User: The target is a bacterial flavodoxin, a small electron-carrying protein.

Its sequence is: MGKALIVYFSRKGENYWNGSMKNLEKGNTEIVAEMIAELTGGELFEVKRITDYAAEYRKCVEEAKEEFQTGVRPEIKTFKESIDDYDTVFVGFPNWCGTMPMVMFTFLEHYDWSGKRIFPFCTNEGSGMGRSEDDLKKSCPGATIGKGLSIHGAEAAQSRDKVEDWVKNTRQ

The starting 78-residue minibinder is: MEELRKIVMEKLDELLKGFNPKKAEAIRRKLEEYFEENPDKLSKESIKDYIQQLADEYHIIDLYGVFQELRELVEKYQ

Backbone model:
């Protein structure tokens, strides 16, 4: 069995959180990604757009909408040199515009995921996974896309038991 | 059109189950009022346009996807 990879995008700072605006010291997706890494011993890799999204939430929303509407694959800061050593991949993101943030498409489309088992996890404020699982299937032909985990962002810090149960199911 | 209205409202309720209840209710009421105030002017295009107006009015990235899903439902309605 190969190593696990946990690849994710997360945004800290001003966020919509449980009905209002809150300044997050750590993004909700990162919190969950770190739990997965602790549970699996897997390697974390953070996807970052080459320039940060706007710190002001309303401006970030407009950037996200523009990226979604145009279908752009925004440039990201770094890529892993190889994903060959990983059999199991956890892919984490907030629900943006009903799917993964476009930067996740930039990362995913760079590699051949054939033969990998991919397990998405998504933080959101009530929207669930959207169409992210379907989009992941399209982005990663030849991979097995497992059942995703949806975590309400405001509950991320208290989600360890739910995450652990889910991780155990990815090994069955 | 009454069937489409029912389908749209049911899907909205499904999509908003995990959201803050007060926010969800406010959105629900706006869409209900739209249907009630415009019974003779409803079309797939007018309904999609109003849903897009709601999407533009709210500045919550999580909700934008909800409204786009709803617009797609209306688009696919026969």
């Amino acid at each position: 069995m190969g190593k696990a990879l946990i690849v994710y995008f997360s945004r800290k700072g001003e966020n919509y959180w449980n009905g209002s605006m809150k300044n997050l010291e750590k993004g909700n997706t990162e919190i969950v990604a770190e739990m997965i890494a602790e549970l699996t011993g897997g390697e974390l890799f953070e996807v970052k757009r080459i320039t940060d999204y706007a710190a002001e939430y309303r401006k970030c929303v407009e950037e996200a909408k523009e990226e979604f509407q145009t279908g752009v694959r925004p440039e990201i800061k770094t890529f892993k040199e190889s994903i060959d050593d990983y059999d199991t991949v956890f892919v984490g993101f907030p629900n943006w515009c009903g799917t993964m943030p476009m930067v996740m498409f930039t990362f995913l489309e760079h590699y051949d995921w054939s033969g990998k088992r991919i397990f998405p996890f998504c933080t959101n404020e009530g929207s669930g996974m959207g169409r992210s699982e379907d989009d992941l299937k399209k982005s990663c032909p030849g991979a097995t896309i497992g059942k995703g985990l949806s975590i309400h962002g405001a509950e991320a810090a208290q989600s360890r038991d739910k995450v652990e149960d889910w991780v155990k199911n990815t090994r069955q | 059109m009454e069937e489409l209205r029912k389908i749209v409202m049911e899907k909205l309720d499904e999509l908003l189950k995990g959201f803050n209840p007060k926010k969800a209710e406010a959105i629900r009421r706006k869409l209900e009022e739209y249907f009630e105030e415009n019974p003779d002017k409803l079309s797939k295009e007018s309904i999609k346009d109003y849903i897009q107006q709601l999407a533009d009015e709210y500045h919550i990235i999580d909700l934008y996807g909800v409204f786009q899903e709803l617009r797609e439902l209306v688009e696919k309605y026969q």

Where does it sit?

Reply: Against a target helix spanning Tyr57 to Gln69 and the nearby stretches around Tyr16, Asn95 to Gly98, and Asn124 to Arg131. The binder mainly presents its fourth helix and two loops. All structures and outcomes here are computed predictions, not laboratory measurements.

User: Each step edits the template, the best binder so far. What does p.Ile60Asp/p.Asp62Glu do?

Reply: Predicted affinity rises, and both replacements enter the template. Binder loop residue 60 still rests against target Tyr16. In helix 4, the longer Glu62 reaches target Asn95 and keeps hydrogen bonds to Ser127 and the Glu125 backbone, though not to Gly126. Extra reach may help, but this step cannot separate the replacements.

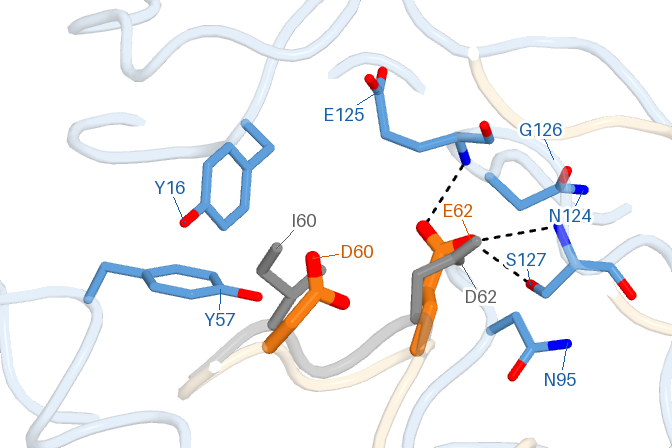
The p.Ile60Asp/p.Asp62Glu site with target Tyr16, Asn95 and Asn124 to Ser127, showing old side chains gray, new ones orange and target residues blue. In every panel, a dashed line is a polar contact in that particular model; the text counts only contacts that most of the models share.

User: What about p.Tyr64Phe/p.Glu72Pro, both in helix 4?

Reply: The pair is predicted to be harmless, without improving on the template. Binder Phe64 lacks the hydroxyl that bonded to target Gln69, but its ring lies against Lys65, Phe68, Gln69 and Cys97. Pro72 gives up a salt bridge to target Arg131. Neither polar link seems essential.

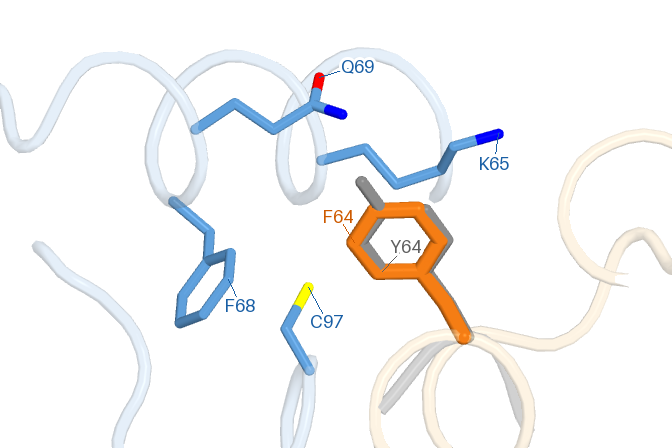
The p.Tyr64Phe replacement beside target Lys65, Phe68, Gln69 and Cys97.

User: And p.His59Glu?

Reply: Predicted affinity holds steady, so the template stays. This binder loop residue already leans on target Arg58, and glutamate adds a salt bridge. Competition from water may cancel the benefit.

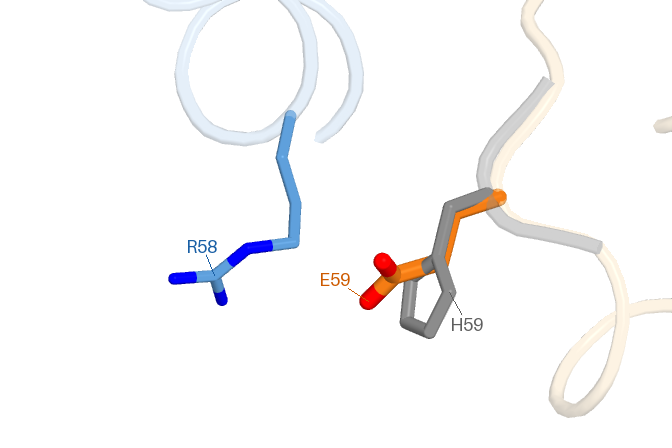
The p.His59Glu replacement beside target Arg58.

User: How does p.Glu72Ala fare?

Reply: It scores level with the template and is not kept. Alanine loses the bridge to target Arg131, which suggests that this pairing contributes little.

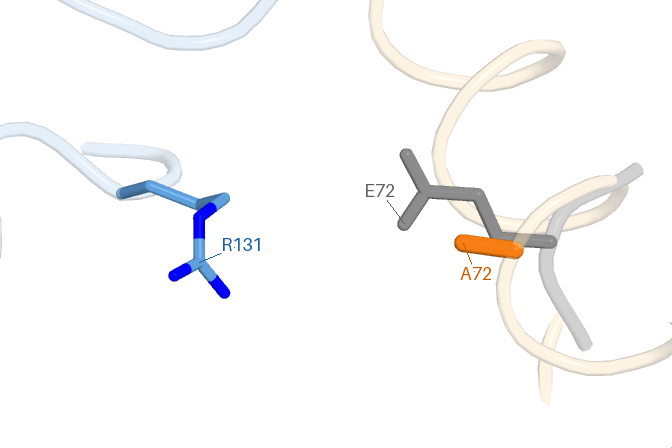
The p.Glu72Ala replacement with target Arg131.

User: What happens with p.Gly65Leu/p.Glu69Arg?

Reply: Predicted affinity falls sharply. In helix 4, binder Gly65 only grazed target Cys97 and Gly98, whereas leucine presses against Gly98. Binder residue 69 stays at the edge of target Arg131, now with a like charge, and binder Glu72 loses its bridge. Crowding, repulsion or both could be responsible.

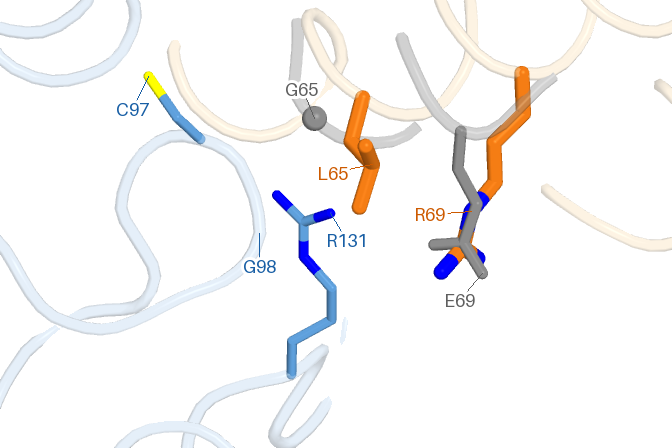
The p.Gly65Leu/p.Glu69Arg replacements with target Cys97, Gly98 and Arg131.

User: And p.Leu15Arg, in helix 1?

Reply: Predicted affinity increases, making this the new template. Leucine skimmed target Gly126, and arginine brushes Ser127 too. Meanwhile binder Phe19 regains contact with target Glu125, binder Ile61 with target Val61, and binder Glu62 bonds to the Gly126 backbone. The benefit may be indirect, through better seating of these residues.

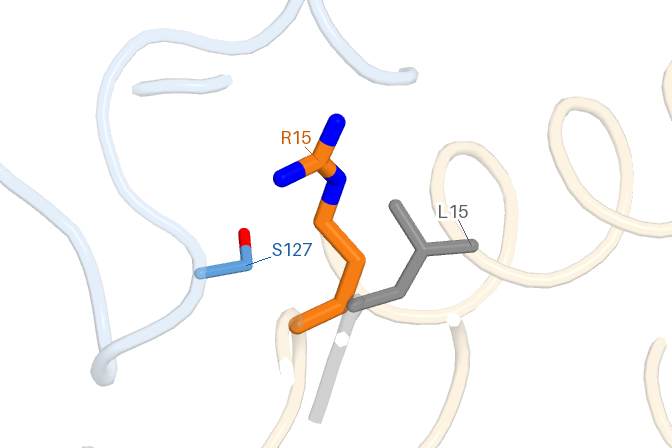
The p.Leu15Arg replacement near target Ser127.

User: What does p.Val66Ala/p.Glu72Ser do?

Reply: It scores below the template. In helix 4, binder residue 66 loses a light touch on target Ser127, and residue 72 its bridge to Arg131. Since alanine was tolerated at 72, losing valine is the likelier cause, though it is not tested alone.

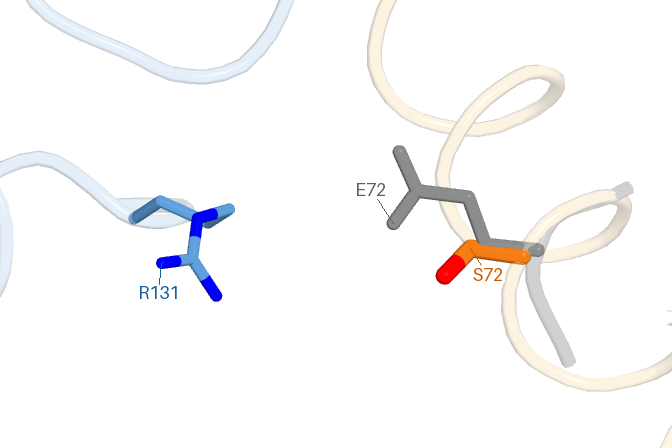
The p.Glu72Ser replacement with target Arg131.

User: What about p.Asp60Lys?

Reply: Predicted affinity decreases. Both side chains lie against target Tyr16, so the contacts offer no explanation. A positive charge may be less welcome here.

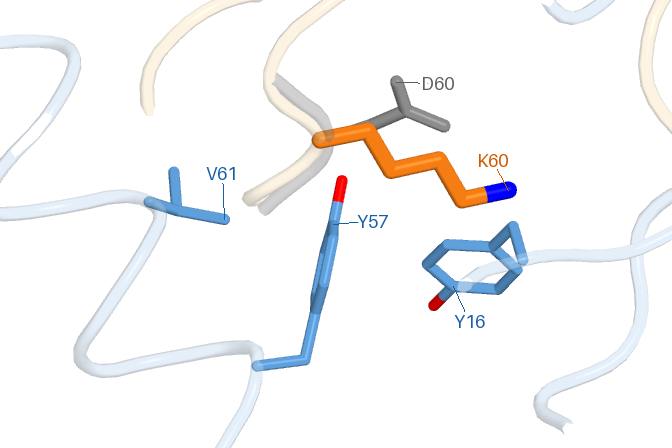
The p.Asp60Lys replacement with target Tyr16, Tyr57 and Val61.

User: How about p.Gly18Ala/p.His59Tyr?

Reply: Together these loop replacements are predicted to be harmful. Binder Gly18 lightly met target Glu125, Gly126 and His152; alanine settles against Gly126, and binder Phe19 loses target Ser127. Tyr59 keeps target Arg58, adds Val61 and hydrogen-bonds to the target's own Glu62. Either larger side chain might disturb the fit despite the new contacts.

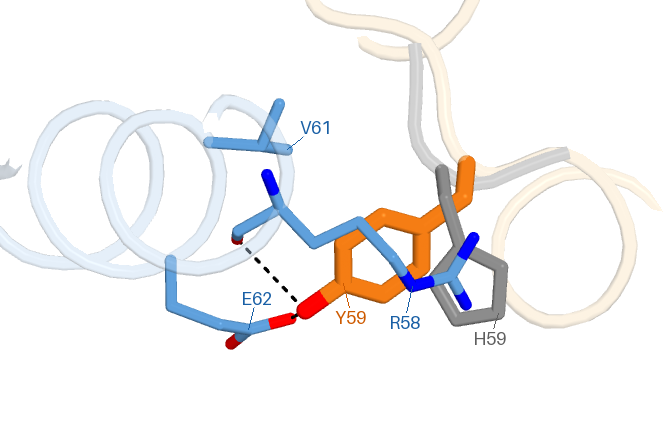
The p.His59Tyr replacement with target Arg58, Val61 and Glu62.

User: And p.Lys23Glu, in helix 2?

Reply: Predicted affinity falls. Binder Lys23 only brushed target Tyr16, and glutamate makes no lasting contact. So small a loss hardly explains the result; the reversed charge may matter.

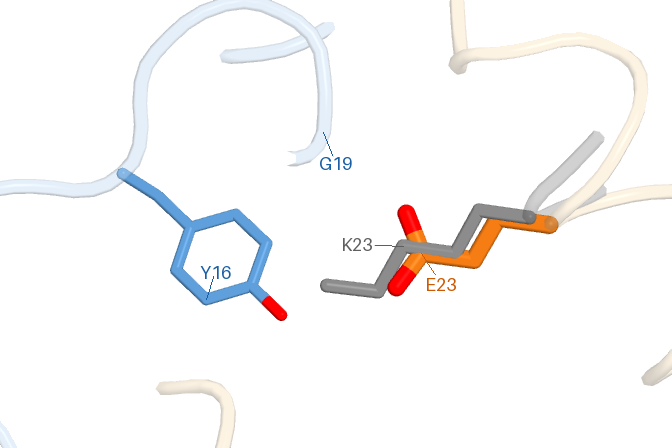
The p.Lys23Glu replacement near target Tyr16 and Gly19.

User: What comes of p.Glu62His/p.Glu72Gln?

Reply: It scores far below the template. Binder His62 bonds to the backbone of target Asn95 but loses the hydrogen bonds along Glu125 to Ser127. Binder Ile61 loses its snug fit against target Tyr57 and Val61, and Gln72 merely grazes Arg131. Given the tolerance at 72, histidine is the main suspect.

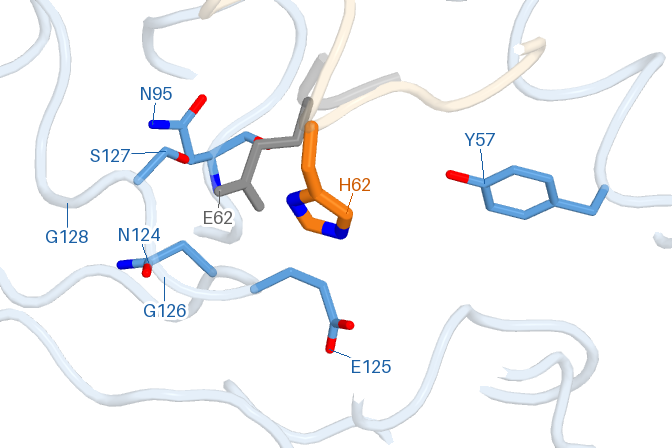
The p.Glu62His replacement with target Tyr57, Asn95 and Asn124 to Gly128.

User: What about p.Ile61Glu?

Reply: Predicted affinity decreases steeply, and the binder can no longer be placed reliably. Its loop residue Ile61 nestled among target Tyr57, Val61, Ala64 and Trp96, with its backbone hydrogen-bonded to Tyr57 and Cys97. Burying a charge in that greasy pocket is probably costly.

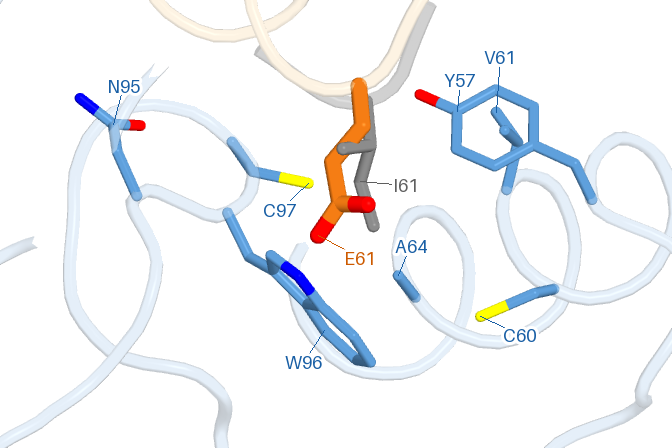
The p.Ile61Glu variant laid onto the earlier design's pose, with target Tyr57, Val61, Ala64, Trp96 and Cys97.

User: And p.Glu72Asp?

Reply: Predicted affinity is essentially unchanged, and the template stands. The shorter acid makes no steady contact with target Arg131, again suggesting a dispensable bridge.

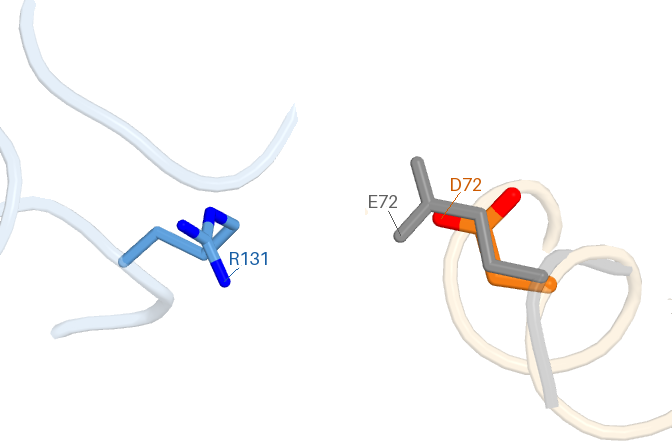
The p.Glu72Asp replacement with target Arg131.

User: What does p.Glu62Asp do?

Reply: This reversal is predicted to be harmful. Aspartate keeps the hydrogen bonds along target Glu125 to Ser127 but no longer rests against Asn95 or Ser127. Binder Tyr64 also leaves target Phe68, and a new bridge from binder Asp56 to target Lys65 does not compensate. Charge is unchanged, so glutamate's length appears to matter.

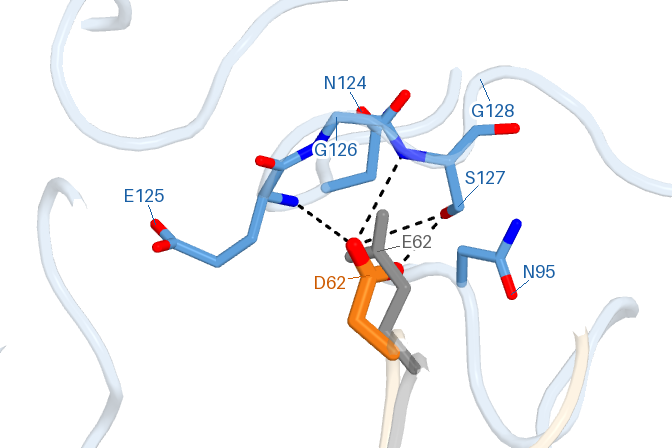
The p.Glu62Asp replacement with target Asn95 and Asn124 to Gly128.

User: How does p.Glu62Ile fare?

Reply: Predicted affinity falls a long way, and the binder's position becomes uncertain. An isoleucine side chain cannot accept the hydrogen bonds that glutamate took from target Glu125 to Ser127, probably leaving that loop without a partner.

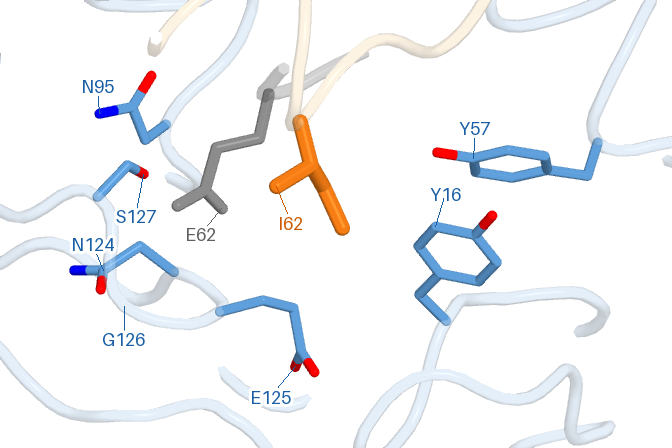
The p.Glu62Ile replacement with target Asn95 and Asn124 to Ser127.

User: What about p.Arg15Met/p.Tyr64Asn?

Reply: The pair scores below the template. Binder Met15 loses the light contact with target Gly126 and Ser127, and binder Phe19 parts from Glu125. Asn64 keeps target Lys65 and Cys97 but loses Phe68 and Gln69. Either replacement could be responsible, and a new bridge from binder Glu69 to target Arg131 does not offset the loss.

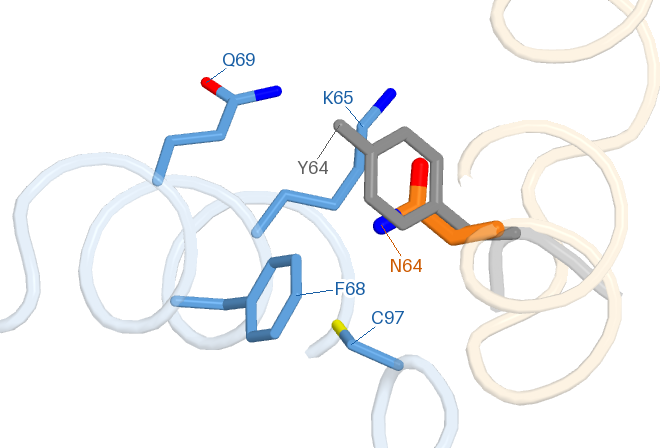
The p.Tyr64Asn replacement with target Lys65, Phe68, Gln69 and Cys97.

User: And p.Glu62Lys?

Reply: It is predicted to be very harmful, with no dependable arrangement of the complex. Glutamate accepted hydrogen bonds from target Glu125 to Ser127, whereas lysine puts a positive donor there, a likely mismatch for backbone NH groups.

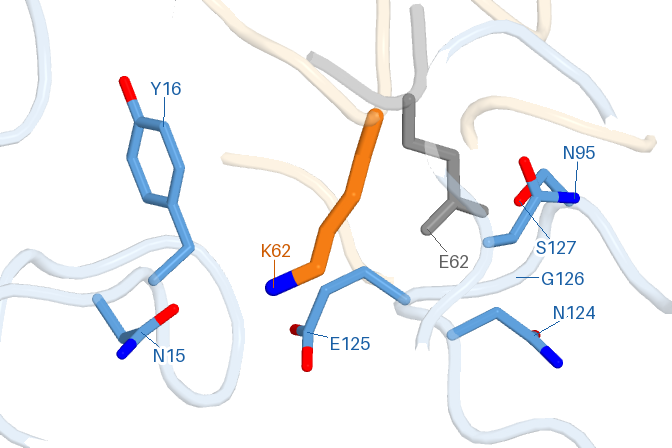
The p.Glu62Lys replacement with target Tyr16, Asn95 and Asn124 to Ser127.

User: Which design is best overall?

Reply: The one carrying p.Leu15Arg/p.Ile60Asp/p.Asp62Glu. Its predicted affinity is far above the start's, and its interface is modelled with confidence.

Its sequence is: MEELRKIVMEKLDERLKGFNPKKAEAIRRKLEEYFEENPDKLSKESIKDYIQQLADEYHDIELYGVFQELRELVEKYQ

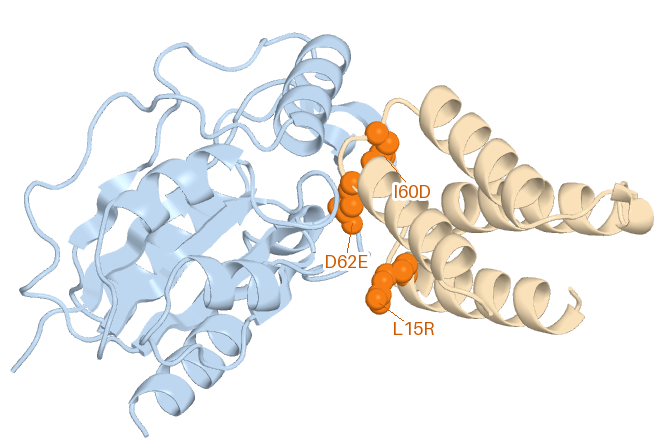
The final complex, with the target pale blue, the binder pale orange and side chains that differ from the start as orange spheres.

User: What does this target want from a binder?

Reply: The predictions favor two neighboring anchors. One is a hydrophobic side chain, here binder Ile61, in the pocket of target Tyr57, Val61, Ala64 and Trp96. The other is glutamate at binder 62, hydrogen-bonding along target Glu125 to Ser127 while reaching Asn95. Aspartate is second best, and isoleucine, lysine and probably histidine are much poorer.

Around them, the predictions favor Arg15, with Phe19 lying on the same target loop, and probably an aromatic ring at binder 64 against target Phe68. They prefer Asp60 to lysine and Lys23 to glutamate. Paired replacements hint at keeping binder Gly18, Gly65 and Val66, and at avoiding tyrosine at 59 and arginine at 69.

Salt bridges from binder 59 or 72 to target Arg58 or Arg131 bring little predicted gain. Above all, the predictions argue against a negative charge at 61 or losing the acid at 62.